# A nanobody against a Flavobacterium DUF6876 protein

A tryptophan on a helix is the landmark of this site on a DUF6876 family protein from Flavobacterium. Nearby, a strand runs into a loop bearing an isoleucine and a phenylalanine. The binder was a nanobody, altered one substitution at a time, and its residues are numbered sequentially rather than by an antibody scheme. All structures and binding effects here were computed, not measured, and may be mistaken.

Target sequence: MGTQVLSANDSLKGYHGGEKIFINPTTKIQYTEGIREIAIKSESFWFLDIIASYQKELRNESFQAWKLEREYSYSLVNDIKVVGQRKSCFNIVCEDGNDKVLINQHLIFSDFPFDEYIVWSIDGIIILPAEY

Starting nanobody: QVQLVESGGGLVQAGGSLRLSCAASGRTISTYNMAWFRQAPGKEREFVAAVFWKGNTFYADSVKGRFTISRDNAKNTVFLQMNSLKPEDTAVYYCAAILLKPVSSTPDFWSYWGQGTQVTVSS

Structure prediction before any mutation:
């Protein structure tokens, strides 16, 4: 069954970009209203905490593209991969703007409800790509 | 703050069994994900098993079928039943906890750690 990828980026009904910036008081990570809305609705503030945990290591990377991506099982039909069941494991990948992988973190389990979620860090502020 | 204290380690012959306990204090663990990690001398700390706060369990390939993680929220305790022990299971075993985050095999993402308990498996 070839199914549509469920993107957290598409989950905001009627969202209009705002200028308000929020800050996590513990990690000091900064983020937009759109990021906050998704984190509340999908219980995914932990994703921002993970991004924050890498910021000392990535201090020289002013642009970071982060992707949270669900794994799928596959079967081979005539040497072609056929997407099977949605797994509960995920990968978190950070790339720079030049297709270089900076971080690759495997999650063995998450109840995150979507299949993918893409956010950018630009000068220390986490935004949705559509907010750029 | 959550404090974690492991017990139940010791010396055992290969093929034997041990049951490790991790007693938590300071807060109830009912909403925490709990895990066991281990570290052999000269090696990095490695993931052994985890139990999600809703009960799902996860195991490293090297221990699947031999180890069982469980939790008793009423006793605020997590257990690791280790059967069919091998000399390569020799390590210090650590209990770890994290509040309502995904389960990761990476040690750096766990918030609270016990002091560890030594398990030694002799041939």
């Amino acid at each position: 069954m070839g199914t549509q990828v469920l993107s957290a980026n598409d989950s905001l009904k009627g969202y209009h970009g705002g200028e308000k910036i929020f800050i996590n008081p513990t990690t000091k990570i900064q983020y937009t209203e759109g990021i906050r809305e998704i984190a509340i609705k999908s219980e995914s503030f932990w994703f921002l905490d993970i991004i924050a945990s890498y910021q000392k290591e990535l201090r020289n990377e002013s642009f970071q593209a982060w992707k949270l991506e669900r794994e799928y099982s596959y079967s081979l039909v005539n040497d072609i991969k056929v997407v099977g069941q949605r797994k509960s494991c995920f990968n978190i990948v950070c790339e720079d703007g030049n297709d270089k992988v900076l971080i690759n973190q495997h999650l063995i389990f998450s109840d995150f409800p979507f299949d993918e979620y893409i956010v950018w860090s630009i000068d220390g502020i986490i935004i949705l790509p559509a907010e750029y | 703050q959550v404090q974690l204290v492991e017990s139940g380690g010791g010396l055992v012959q290969a093929g034997g069994s041990l049951r490790l306990s991790c007693a938590a204090s300071g807060r109830t663990i009912s909403t925490y994900n709990m895990a066991w990690f281990r570290q052999a001398p000269g090696k990095e700390r490695e993931f052994v098993a985890a139990v999600f706060w809703k009960g799902n369990t996860f195991y490293a390939d090297s221990v699947k079928g031999r180890f069982t993680i469980s939790r008793d929220n009423a006793k605020n305790t997590v257990f690791l039943q280790m059967n069919s022990l091998k000399p390569e299971d020799t390590a210090v075993y650590y209990c770890a906890a994290i509040l309502l985050k995904p389960v990761s095999s990476t040690p750096d993402f766990w918030s609270y750690w016990g002091q560890g308990t030594q398990v030694t498996v002799s041939s």

At the start, the nanobody's CDR3 reached from target W46 and I50 to the stretch from Q105 to S110. Framework F47 and CDR2's F52 and F58 covered target I108 and F109. Both chains have an F109, so its owner is always given.

## CDR3 along the strand and helix

The first step changed S to Y at position 105, where the CDR3 serine only grazed target I108. The modelled interface deteriorated, and the variant had no reliable placement on the target. The serine's slight contact does not explain this, though a ring may be too bulky here.

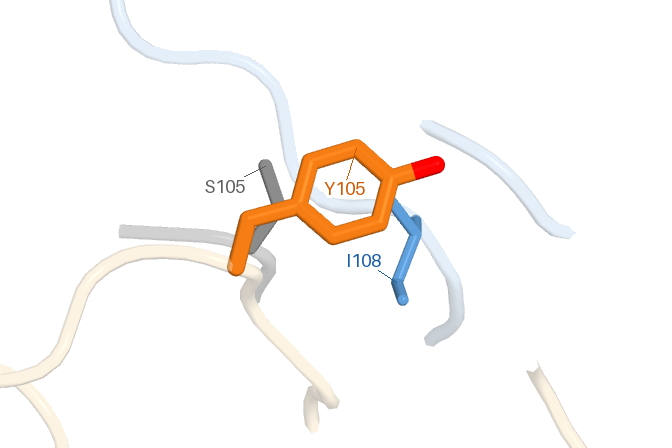
S to Y at position 105 near target I108, with the old side chain gray, the new one orange and target residues blue. Throughout, dashed lines are the polar contacts of just the one model drawn; the text goes by what most predictions agree on, which may be fewer bonds.

Next door, binder S104 hydrogen-bonded to target Q105. Changing S to D at position 104 was predicted to be severely damaging. No dependable binding mode emerged, perhaps because a charge is costly to bury against this strand.

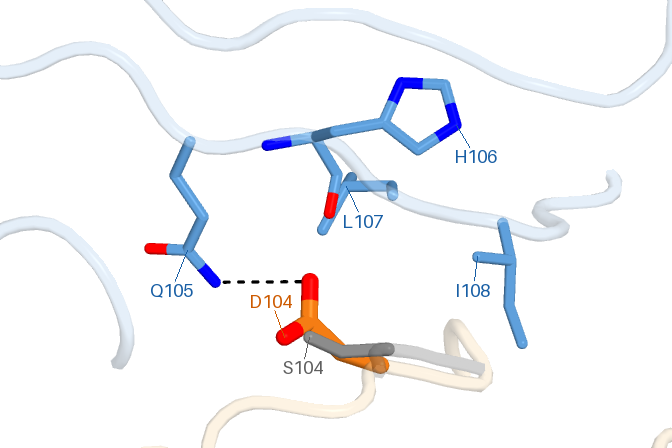
S to D at position 104, with target Q105, H106, L107 and I108.

S to G at position 104 removed that same hydrogen-bonding side chain altogether. The modelled interface deteriorated, though less than with aspartate. The docking was again uncertain, suggesting that the hydroxyl matters or that glycine loosens the loop.

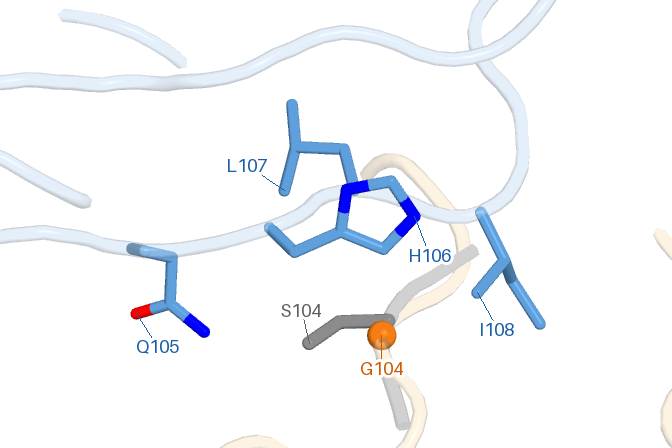
S to G at position 104 beside target Q105 through I108.

Further along CDR3, binder F109 rested against I50 on the target's helix. The substitution of F to L at position 109 was predicted to be damaging. It left no trustworthy pose; leucine is also hydrophobic, but may lack the ring's reach and flat face.

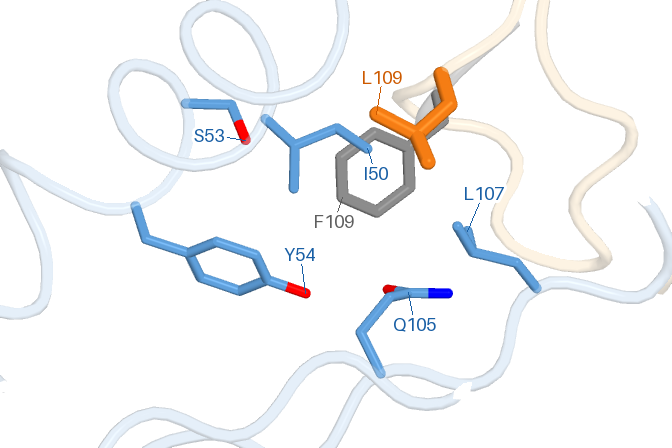
F to L at position 109, with target I50, Y54, Q105 and L107.

Then came V to Y at position 103. The binder's valine packed against target I108 and F109, while its backbone hydrogen-bonded to theirs. The modelled interface deteriorated sharply, and the nanobody could not be placed with confidence. Valine favors an extended backbone, and a much larger side chain plausibly disturbed this close pairing.

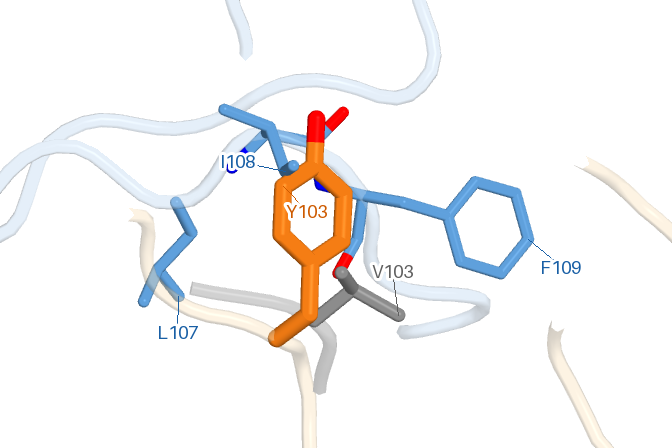
V to Y at position 103, overlaid on the earlier design's pose, with target L107, I108 and F109.

Binder T106 also hydrogen-bonded to target Q105. T to Y at position 106 was predicted to be damaging. With no convincing pose to inspect, either the added bulk or the loss of threonine's bond could have been responsible.

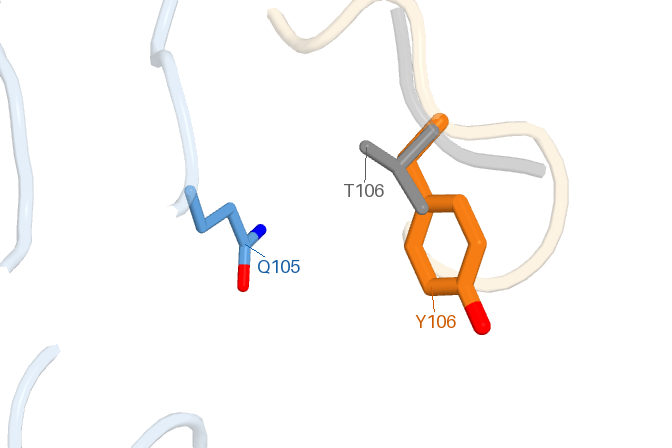
T to Y at position 106 next to target Q105.

The following step, S to W at position 104, exchanged the serine bonded to target Q105 for the largest side chain. The modelled interface deteriorated badly. No settled arrangement was found, probably because an indole needs more room than this spot offers.

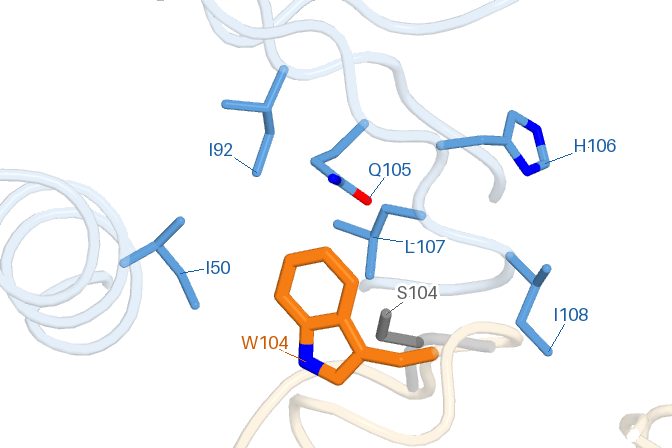
S to W at position 104 among target I50, I92 and Q105 through I108.

Binder P102 lay against target W46, L107 and S110. Changing P to A at position 102 was predicted to be advantageous, and this design replaced the starting one as the running best. Alanine kept W46 and L107 but lost S110, so added contacts do not explain the gain. Removing proline's ring may have let the backbone settle beside V103.

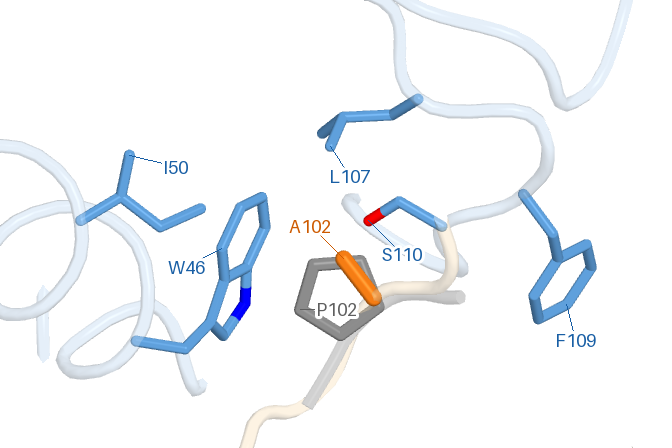
P to A at position 102, with target W46, L107 and S110.

On that background, T to G at position 106 removed the threonine side chain bonded to target Q105. It was predicted to be tolerated, ranking about level, and the running best kept threonine. Glycine made no lasting contact with the target. The bond therefore seems dispensable, which points to bulk as tyrosine's earlier problem.

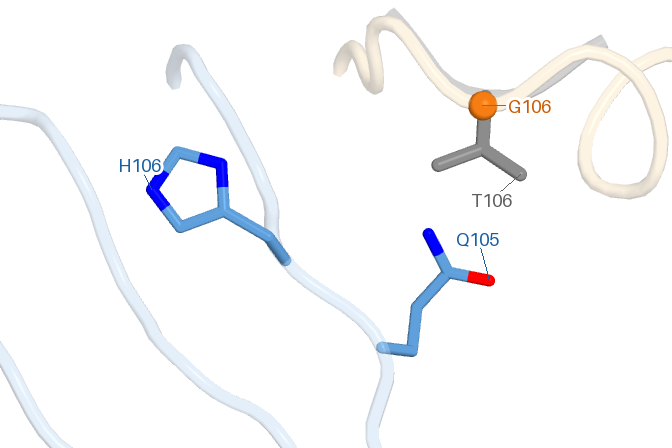
T to G at position 106 near target Q105 and H106.

## CDR2 and the target's loop

In the running best, CDR2's F52 packed against target F109 and D111. With F to Y at position 52, the modelled interface improved, and the substitution was carried forward. Tyrosine preserved that packing and added a hydrogen bond to D111, while binder V103 gained contact with target F109. The likely reason is that tyrosine suits both neighbors, offering a ring to the phenylalanine and a hydroxyl to the carboxylate.

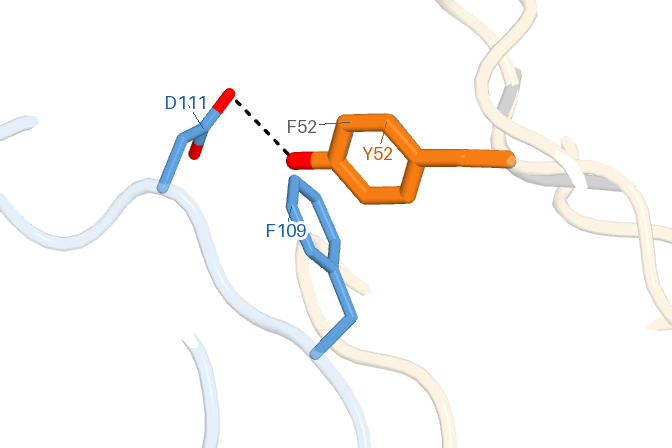
F to Y at position 52, with target F109 and D111.

Y to L at position 52 then replaced that ring and its bond to target D111 with an aliphatic side chain. The change was predicted to be highly damaging, so tyrosine stayed. Leucine still touched target F109 but lost D111 entirely. Elsewhere, binder K101 lost its backbone hydrogen bond to target S110, although binder F109 picked up target I50. Hydrophobicity alone apparently could not replace the ring and hydroxyl.

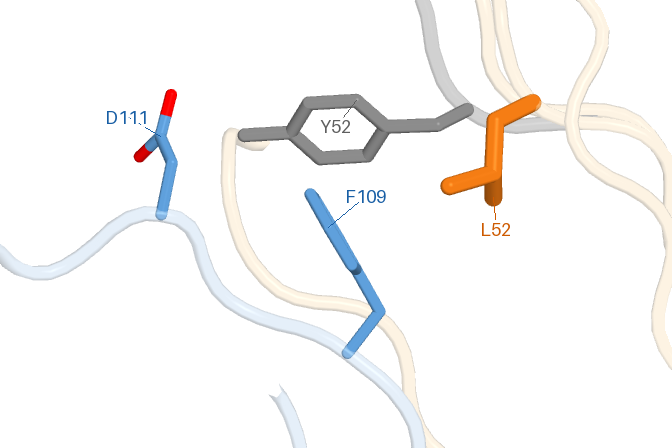
Y to L at position 52 against target F109 and D111.

## CDR3 and its flanks

Binder F109 packed on target L107 in the running best. After F to E at position 109, the modelled interface deteriorated greatly. Glutamate hydrogen-bonded to target Y54 and touched Q105, but the binder lost the bonds from K101 to S110 and from S104 to Q105. Together with the leucine result, this suggests that a large hydrophobic ring here helps seat the whole loop.

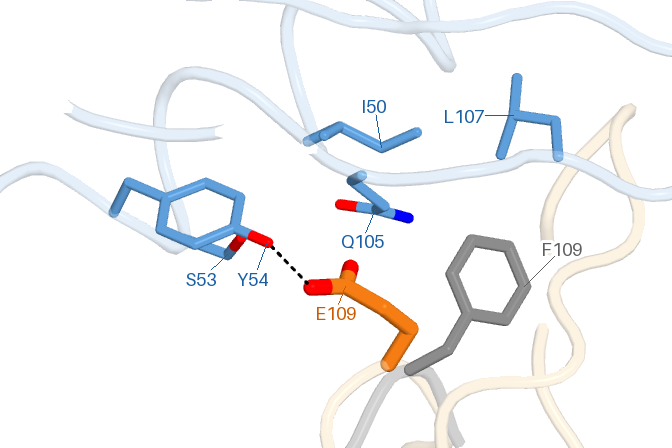
F to E at position 109, with target I50, Y54, Q105 and L107.

Binder L99, early in CDR3, had no persistent contact with the target. L to N at position 99 was predicted to be advantageous and joined the running best. Asparagine made no persistent contact either, so the contacts leave the gain unexplained. An effect on the loop's shape is one possibility.

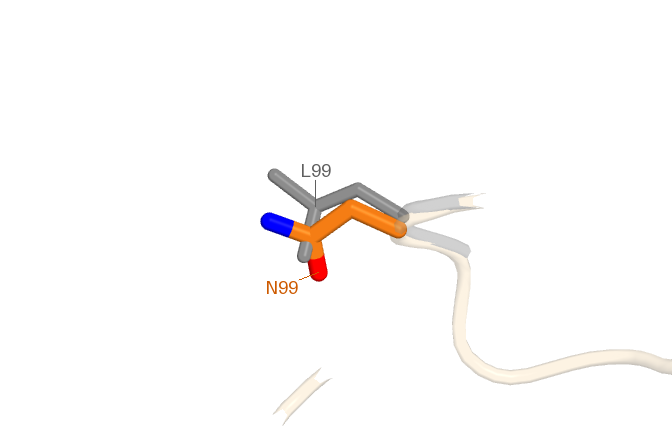
L to N at position 99, with no target residue close enough to be drawn.

By now, binder S104 hydrogen-bonded to both target Q105 and the backbone of H106. S to Q at position 104 was predicted to be very damaging. Glutamine gave up those bonds and lay against target L107. Binder A102 and F109 lost their contact with L107, the latter shifting to target Y54 and Q105, and binder L100 came away from target I50. The longer side chain seems to have displaced its neighbors. Across the variants here, serine alone appeared to combine small size, neutrality and a hydrogen-bonding group.

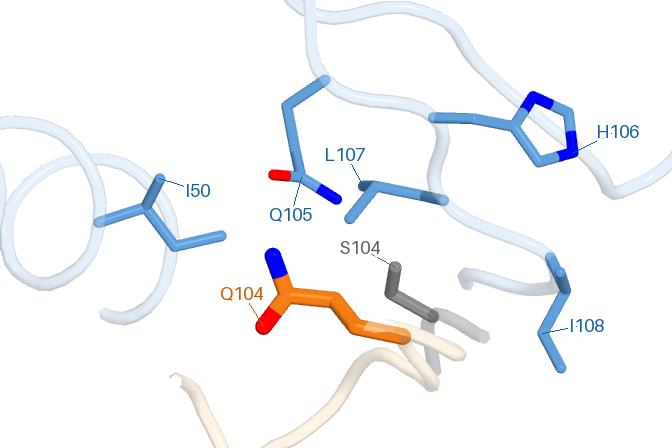
S to Q at position 104, with target I50 and Q105 through I108.

Binder K101 formed a salt bridge with target E43, packed on W46 and hydrogen-bonded through its backbone to S110. K to R at position 101 was predicted to be tolerated, with no clear gain, so lysine remained. Arginine kept all these interactions, though binder V103 lost its packing on target F109. Either long, positive side chain can apparently lie along the tryptophan and reach the glutamate.

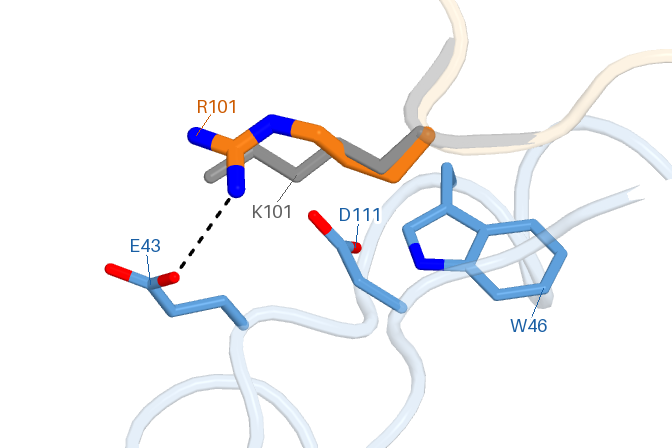
K to R at position 101, with target E43, W46 and D111.

## The whole interface

The best design overall carried P to A at position 102, F to Y at position 52 and L to N at position 99. Its modelled interface was confidently predicted and greatly improved over the start.

Final nanobody: QVQLVESGGGLVQAGGSLRLSCAASGRTISTYNMAWFRQAPGKEREFVAAVYWKGNTFYADSVKGRFTISRDNAKNTVFLQMNSLKPEDTAVYYCAAINLKAVSSTPDFWSYWGQGTQVTVSS

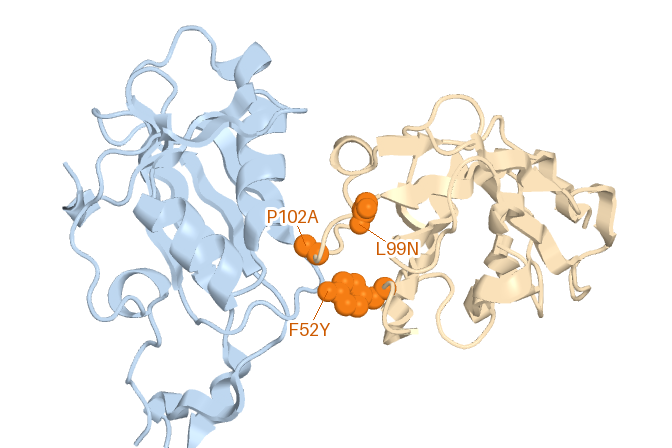
The final complex, with the target pale blue, the binder pale orange and the side chains that differ from the start as orange spheres.

The predictions favor a binder whose CDR3 backbone pairs with target I108 and F109, flanked by compact side chains: alanine at 102, valine at 103 and serine at 104. They favor a long, positive residue at 101 for target W46 and E43, phenylalanine at 109 against target L107, and tyrosine at 52 for target F109 and D111. Asparagine was preferred to leucine at 99, for unclear reasons.

Other modelled contacts went untested by substitution. Binder F47, N56 and F58 covered the hydrophobic part of the target's loop, K54 formed a salt bridge with D111, and L100 packed on W46 and I50.

The predictions argue against large aromatics at binder positions 103 to 106, against removing, enlarging or charging the serine side chain at 104, and against giving up the rings at 52 and 109.